Side-chain swaps in a nanobody against an anti-sigma factor antagonist

Our target was an anti-sigma factor antagonist from Bacteroidales, possibly one domain of it: MEKYEIHSVGSVLDSNTSGDEQAKIVALIEQGHSVALDLSGCSYVSSAGLRVMLYAFKLAKAKSRDVCLVGVSQEVKDVMHMTGFDKFFRFYQTLDELSQP

Our starting binder was a 121-residue nanobody: EVQLLESGGGLVQPGGSLRLSCAASGFTYPVLSSSWVRQAPGKGPEWVSGIVRSVDLIYYADSVKGRFTISRDNSKNTLYLQMNSLRAEDTAVYYCAKFVFLSEYSPVLYRGQGTLVTVSS

This is the structural model for those sequences.
């Protein structure tokens, strides 16, 4: 069973917030953790935000770890679908789903 | 103006091969992803393959893995789809699609006119 460290993303992931968010997420991955990004409080992800998510995914994969997404809004899902990013991530509606086999 | 021009479609027998091309022009903003989307008669669109960001992040639909290969030639600003071992269920109109942000908050998906692929005896 994959164990995830949970990281809650703030209300917007954009060029103003992404540097700080990336640093926090990267630190968890560098410590050897898989990360669940909780986006339930996040209403928008900009181009800068998508780049952070992709970078985190690539870094985790390089360490044989995972990044999954929790509580992603329909607006964010639509953008991810248009980019194809949804093909790389596992999506969960709630944190409770992370413990299901 | 942005243009996406698909070519290379046609009629082919099962087991055959085709190579689709998409020539792009007029983009003034960086393209975040480039993909091939197909639509079979009576069905919704299916994202067949795409290049997301760099050549290291390529995806394929399960239905085409091992048979289709996406590639690009940046010097010609052209996206390719090599389709091998074609099956009747691959029959569809194939669209080239490119995703950009016109500003940090303005996502846009461009799609070409499509090229028809028919796989039939």
């Amino acid at each position: 069973m994959e164990k995830y460290e949970i990281h809650s993303v703030g209300s917007v992931l954009d060029s103003n917030t992404s540097g700080d968010e990336q640093a926090k997420i990267v630190a968890l991955i560098e410590q050897g953790h898989s990360v669940a990004l909780d986006l339930s409080g996040c209403s928008y992800v900009s181009s800068a935000g998508l780049r952070v998510m992709l970078y985190a995914f690539k870094l985790a994969k390089a360490k044989s770890r995972d990044v999954c997404l929790v509580g992603v809004s329909q607006e964010v899902k639509d953008v991810m679908h248009m980019t194809g990013f949804d093909k790389f991530f596992r999506f969960y509606q709630t944190l409770d789903e992370l413990s299901q086999p | 103006e942005v243009q996406l021009l698909e070519s290379g479609g046609g009629l082919v027998q099962p087991g055959g091969s085709l190579r689709l091309s998409c020539a792009a022009s007029g983009f003034t903003y960086p393209v975040l992803s480039s993909s091939w989307v197909r639509q079979a008669p009576g069905k919704g669109p299916e994202w067949v393959s795409g290049i997301v960001r760099s050549v290291d992040l390529i995806y394929y639909a399960d239905s085409v893995k091992g048979r289709f290969t996406i590639s690009r030639d940046n010097s010609k600003n052209t996206l390719y789809l090599q389709m091998n071992s074609l099956r009747a269920e691959d029959t569809a109109v194939y669209y080239c699609a490119k995703f950009v942000f016109l500003s940090e908050y303005s996502p846009v998906l461009y799609r070409g006119q499509g090229t028809l692929v028919t796989v039939s005896s």

The site combined a hydrophobic, largely helical surface, including target L50, M82, T83, F85 and F88, with a polar edge around target D14, S15 and S46. Numbering runs sequentially along each chain, without an antibody scheme. All structures and outcomes here were computed, and none was measured.

1. We began with F99Y+F101W in CDR3. Binder F99 lay against target M82 and T83, and binder F101 against target S46, S47 and L50. When these swaps were introduced, the predicted complex was weaker. Both rings kept their partners, but binder S33 lost its hydrogen bond to target T83. Perhaps the added bulk or polarity fitted poorly.

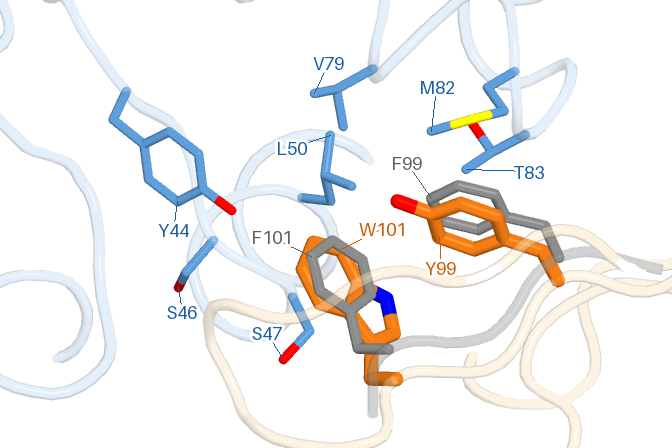
F99Y+F101W near target L50, M82 and T83, with old side chains gray, new ones orange and target residues blue. These views use one predicted model apiece and draw its polar contacts as dashes; the text goes by what most predictions agree on, which may be fewer bonds.

2. Next came Y105F+S106Y. Binder Y105 touched target Y44 and S46 and hydrogen-bonded to D14, while binder S106 had no stable partner. The computed binding call was no change. The phenylalanine kept the packing without the D14 bond, and the new tyrosine found no partner, suggesting that the lost hydroxyl mattered little.

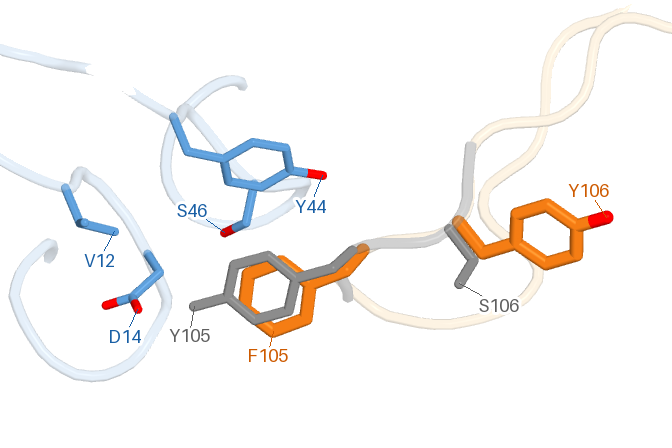
Y105F+S106Y beside target D14, Y44 and S46.

3. In F99L+V108R, the old phenylalanine touched target M82 and T83, and the valine made no lasting contact. This mutant was predicted to bind more avidly and became the parent sequence. The leucine retained T83, the arginine stayed unengaged, and binder W47 gained target T83 and G84. A smaller residue 99 may have let the framework settle, though neither swap was tested alone.

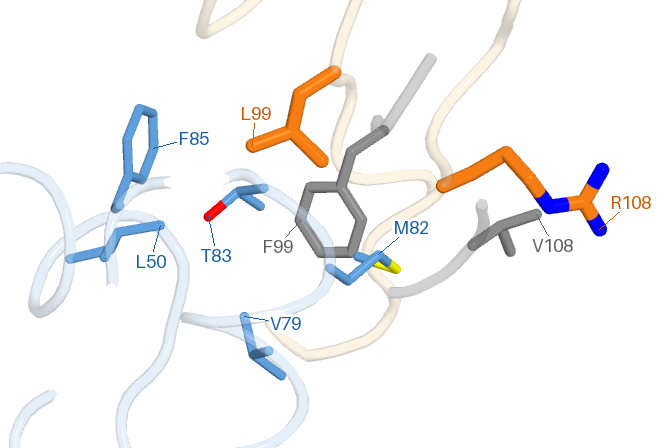
F99L+V108R with target M82, T83 and F85.

4. L99F+E104D restored the ring where leucine touched target T83, and shortened a glutamate hydrogen-bonded to target S15, S46 and S47. Relative to the parent sequence, this made a far poorer predicted binder. No reliable bound arrangement emerged, so contacts could not explain why.

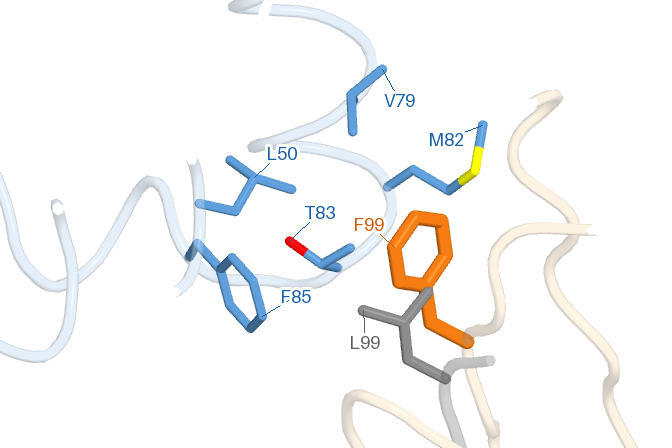
L99F near target V79, M82 and T83.

5. E104D+Y105R shortened the same glutamate and replaced the tyrosine contacting target D14, Y44 and S46. The mutant was modelled to bind far worse. The aspartate still reached S15 but sat near negatively charged D14, while the arginine made only backbone bonds to target S47. Repulsion and lost ring packing may both have contributed.

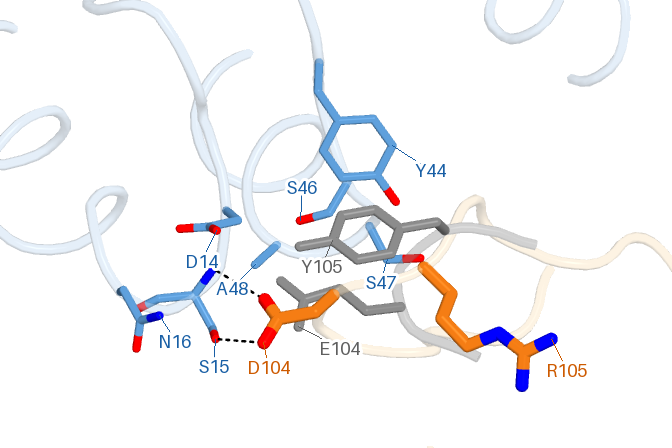
E104D+Y105R among target D14, S15, Y44 and S47.

6. In CDR2, L57G+Y59L replaced a leucine resting on target L54, F57 and K58 and a tyrosine against target F88. With these swaps, the modelled complex was much weaker. The new leucine kept F88, but the glycine merely grazed it, probably leaving hydrophobic surface uncovered.

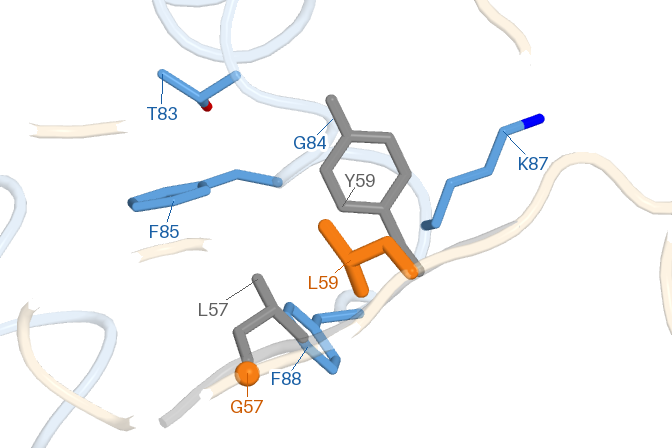
L57G+Y59L near target F85 and F88, with the old binder overlaid on the new pose.

7. V55W+Y105T changed a valine touching target R51, Y55 and K58, plus the tyrosine at the polar edge. The predicted binding call was a large loss. The tryptophan packed broadly, but binder D56 lost its salt bridge to target K58, and the threonine retained only target Y44. Either loss could have mattered.

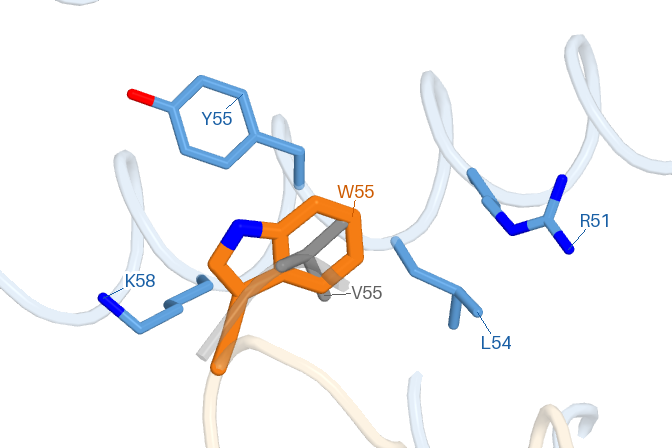
V55W against target R51, L54, Y55 and K58.

8. Y59V+L99G trimmed the side chains touching target F88 and T83, respectively. The binder was now expected to bind less avidly. The valine kept F88, but the glycine hardly reached the target, the pose moved, and binder W47 left target T83 and G84. Position 99 may have needed some bulk to seat the binder.

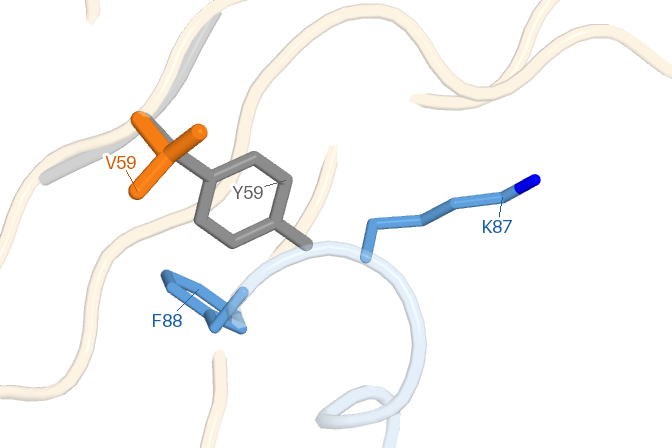
Y59V near target K87 and F88, with the old binder overlaid on the new pose.

9. E104V+Y105R replaced the pair hydrogen-bonded to target S15 and D14. Relative to the parent sequence, this made an equivalent predicted binder, which was not kept. The pose changed, with the valine meeting target L39 and S73 and the arginine brushing target E75. A different docking may have offset the lost contacts.

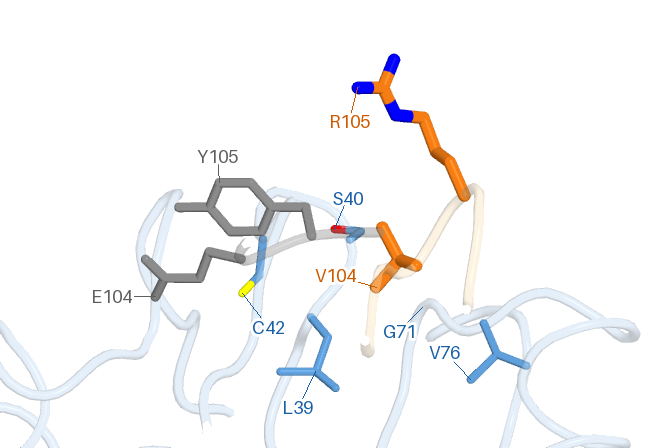
E104V+Y105R near target L39, S40 and V76, with the old binder overlaid on the new pose.

10. In V52Q+L109W, the old valine touched target L54 and F85, and the leucine target M82. The mutant was predicted to bind much worse. The glutamine added target F88 and a bond to the T83 backbone, but the tryptophan made only glancing contact and the salt bridge to target K58 disappeared. Placing an amide among hydrophobic residues may also have been costly.

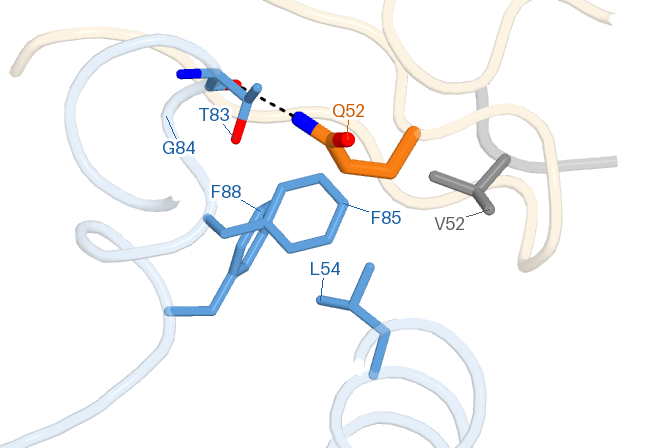
V52Q among target L54, T83, F85 and F88.

11. L32F+R53P changed a CDR1 leucine touching target R51 and F85, and a CDR2 arginine without a regular partner. When these swaps were introduced, the predicted complex was tighter, and this became the parent sequence. The phenylalanine kept both contacts and added target S47, L50 and L54, plausibly filling spare room. The proline made no contact but may have shaped its loop, as binder S54 and V55 gained packing.

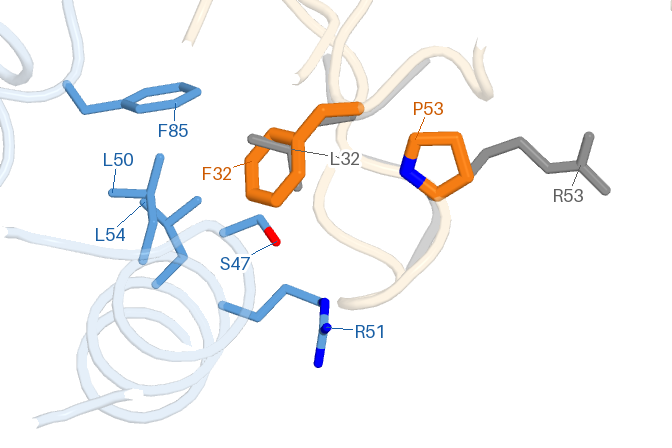
L32F+R53P with target L50, R51, L54 and F85.

12. V55M+E104Y replaced the valine against target R51, L54 and Y55, and the glutamate bonded to target S15 and S47. The computed binding call was a heavy loss. The methionine preserved the valine's contacts, whereas the tyrosine only skimmed the serines, making the lost hydrogen bonds a likely cause.

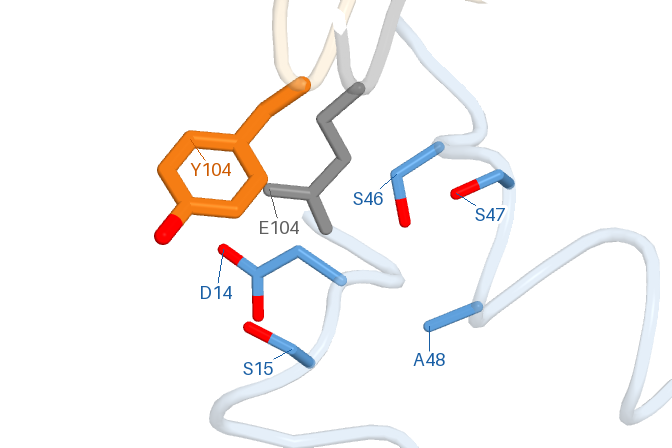
E104Y beside target S15, S46 and S47.

13. F101N+Y105N removed two rings that together covered target Y44 through S47, and L50. With these swaps, the binder was expected to bind far less avidly. The asparagines hydrogen-bonded to target S47 and Y44, but most of the packing vanished. Small polar groups apparently could not replace those broad surfaces.

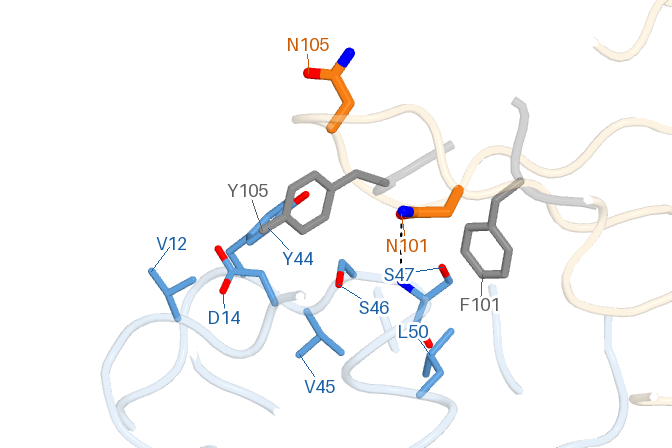
F101N+Y105N near target Y44, S46, S47 and L50.

14. P53L+E104D exchanged the noncontacting proline and the glutamate bonded to target S15. Relative to the parent sequence, this made a poorer predicted binder. The leucine found no partner, and the aspartate kept target S46 and S47 but lost S15. Shorter reach or a looser CDR2 could have been responsible.

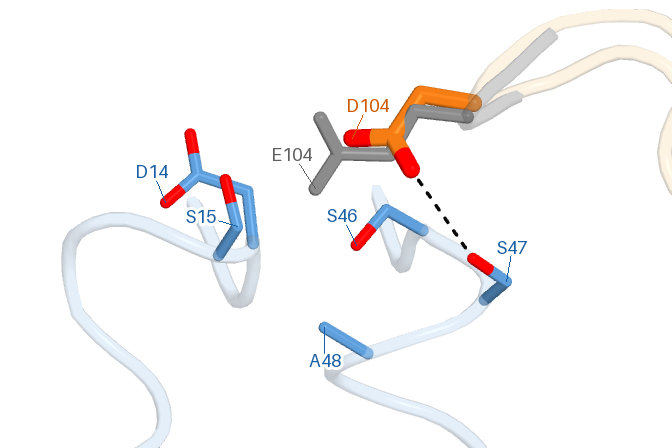
E104D beside target D14, S15 and S46.

15. In F101T+P107K, the old phenylalanine covered target S46, S47 and L50, and the proline rested on target V79 and M82. The mutant was modelled to bind far worse. The threonine hydrogen-bonded to S47, while the lysine bonded to target Y44 and V45 and touched L50. Again, polar bonds seemed a poor trade for hydrophobic packing.

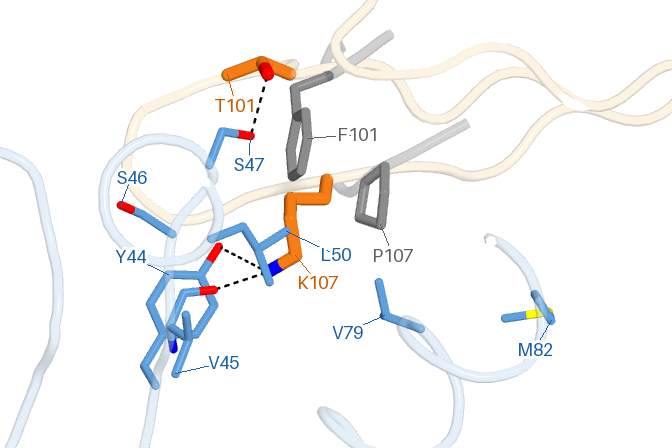
F101T+P107K among target Y44, S47, L50 and M82.

16. P30K+S54D changed a proline with no persistent contact and a serine touching target R51. With these swaps, the predicted complex was about as tight, and the parent sequence stayed. The lysine was unengaged, and the aspartate touched R51 without forming a salt bridge, which may explain why its charge added little.

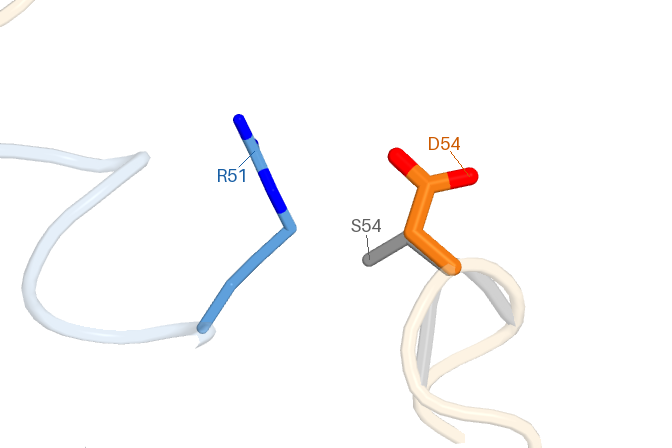
S54D next to target R51.

17. V55E+F101L replaced the valine on target R51, L54 and Y55, and the ring on target S46, S47 and L50. The predicted binding call was a large loss. The glutamate formed a salt bridge with target K58 but left R51 and Y55, the leucine kept only S47, and binder F32 lost target S47 and L50. The lost packing probably outweighed the new charge pair.

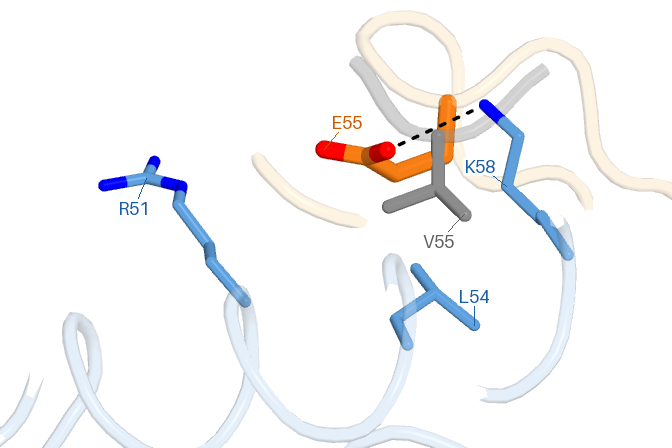
V55E near target R51, L54 and K58, with the old binder overlaid on the new pose.

The best design carried L32F+R53P+F99L+V108R and was predicted to bind far better than the start: EVQLLESGGGLVQPGGSLRLSCAASGFTYPVFSSSWVRQAPGKGPEWVSGIVPSVDLIYYADSVKGRFTISRDNSKNTLYLQMNSLRAEDTAVYYCAKLVFLSEYSPRLYRGQGTLVTVSS

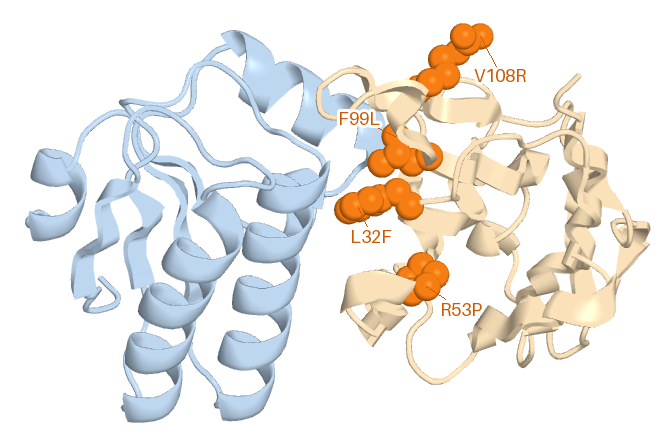
The final complex, with the target pale blue, the binder pale orange and the side chains of L32F+R53P+F99L+V108R as orange spheres.

So what did this target want? Since swaps always came in pairs, preferences at single positions remain inferences. The predictions favored phenylalanines at binder positions 32 and 101 over target S47 and L50, and a medium-sized leucine at binder 99 against target T83. Around these they favored keeping hydrophobic cover: binder V52, V55, L57 and Y59 across target L54, Y55, F85 and F88, and binder P107 and L109 on target M82.

Among polar contacts, they favored binder E104 reaching target S15, binder D56 pairing with target K58, and an aromatic ring at binder 105, with or without its hydroxyl. Replacing both E104 and that ring was tolerated only with a shifted pose. They disfavored cutting contact residues to glycine, and every mutant that introduced tryptophan. Above all, they argued against trading hydrophobic packing for polar side chains, even when new hydrogen bonds or a salt bridge appeared.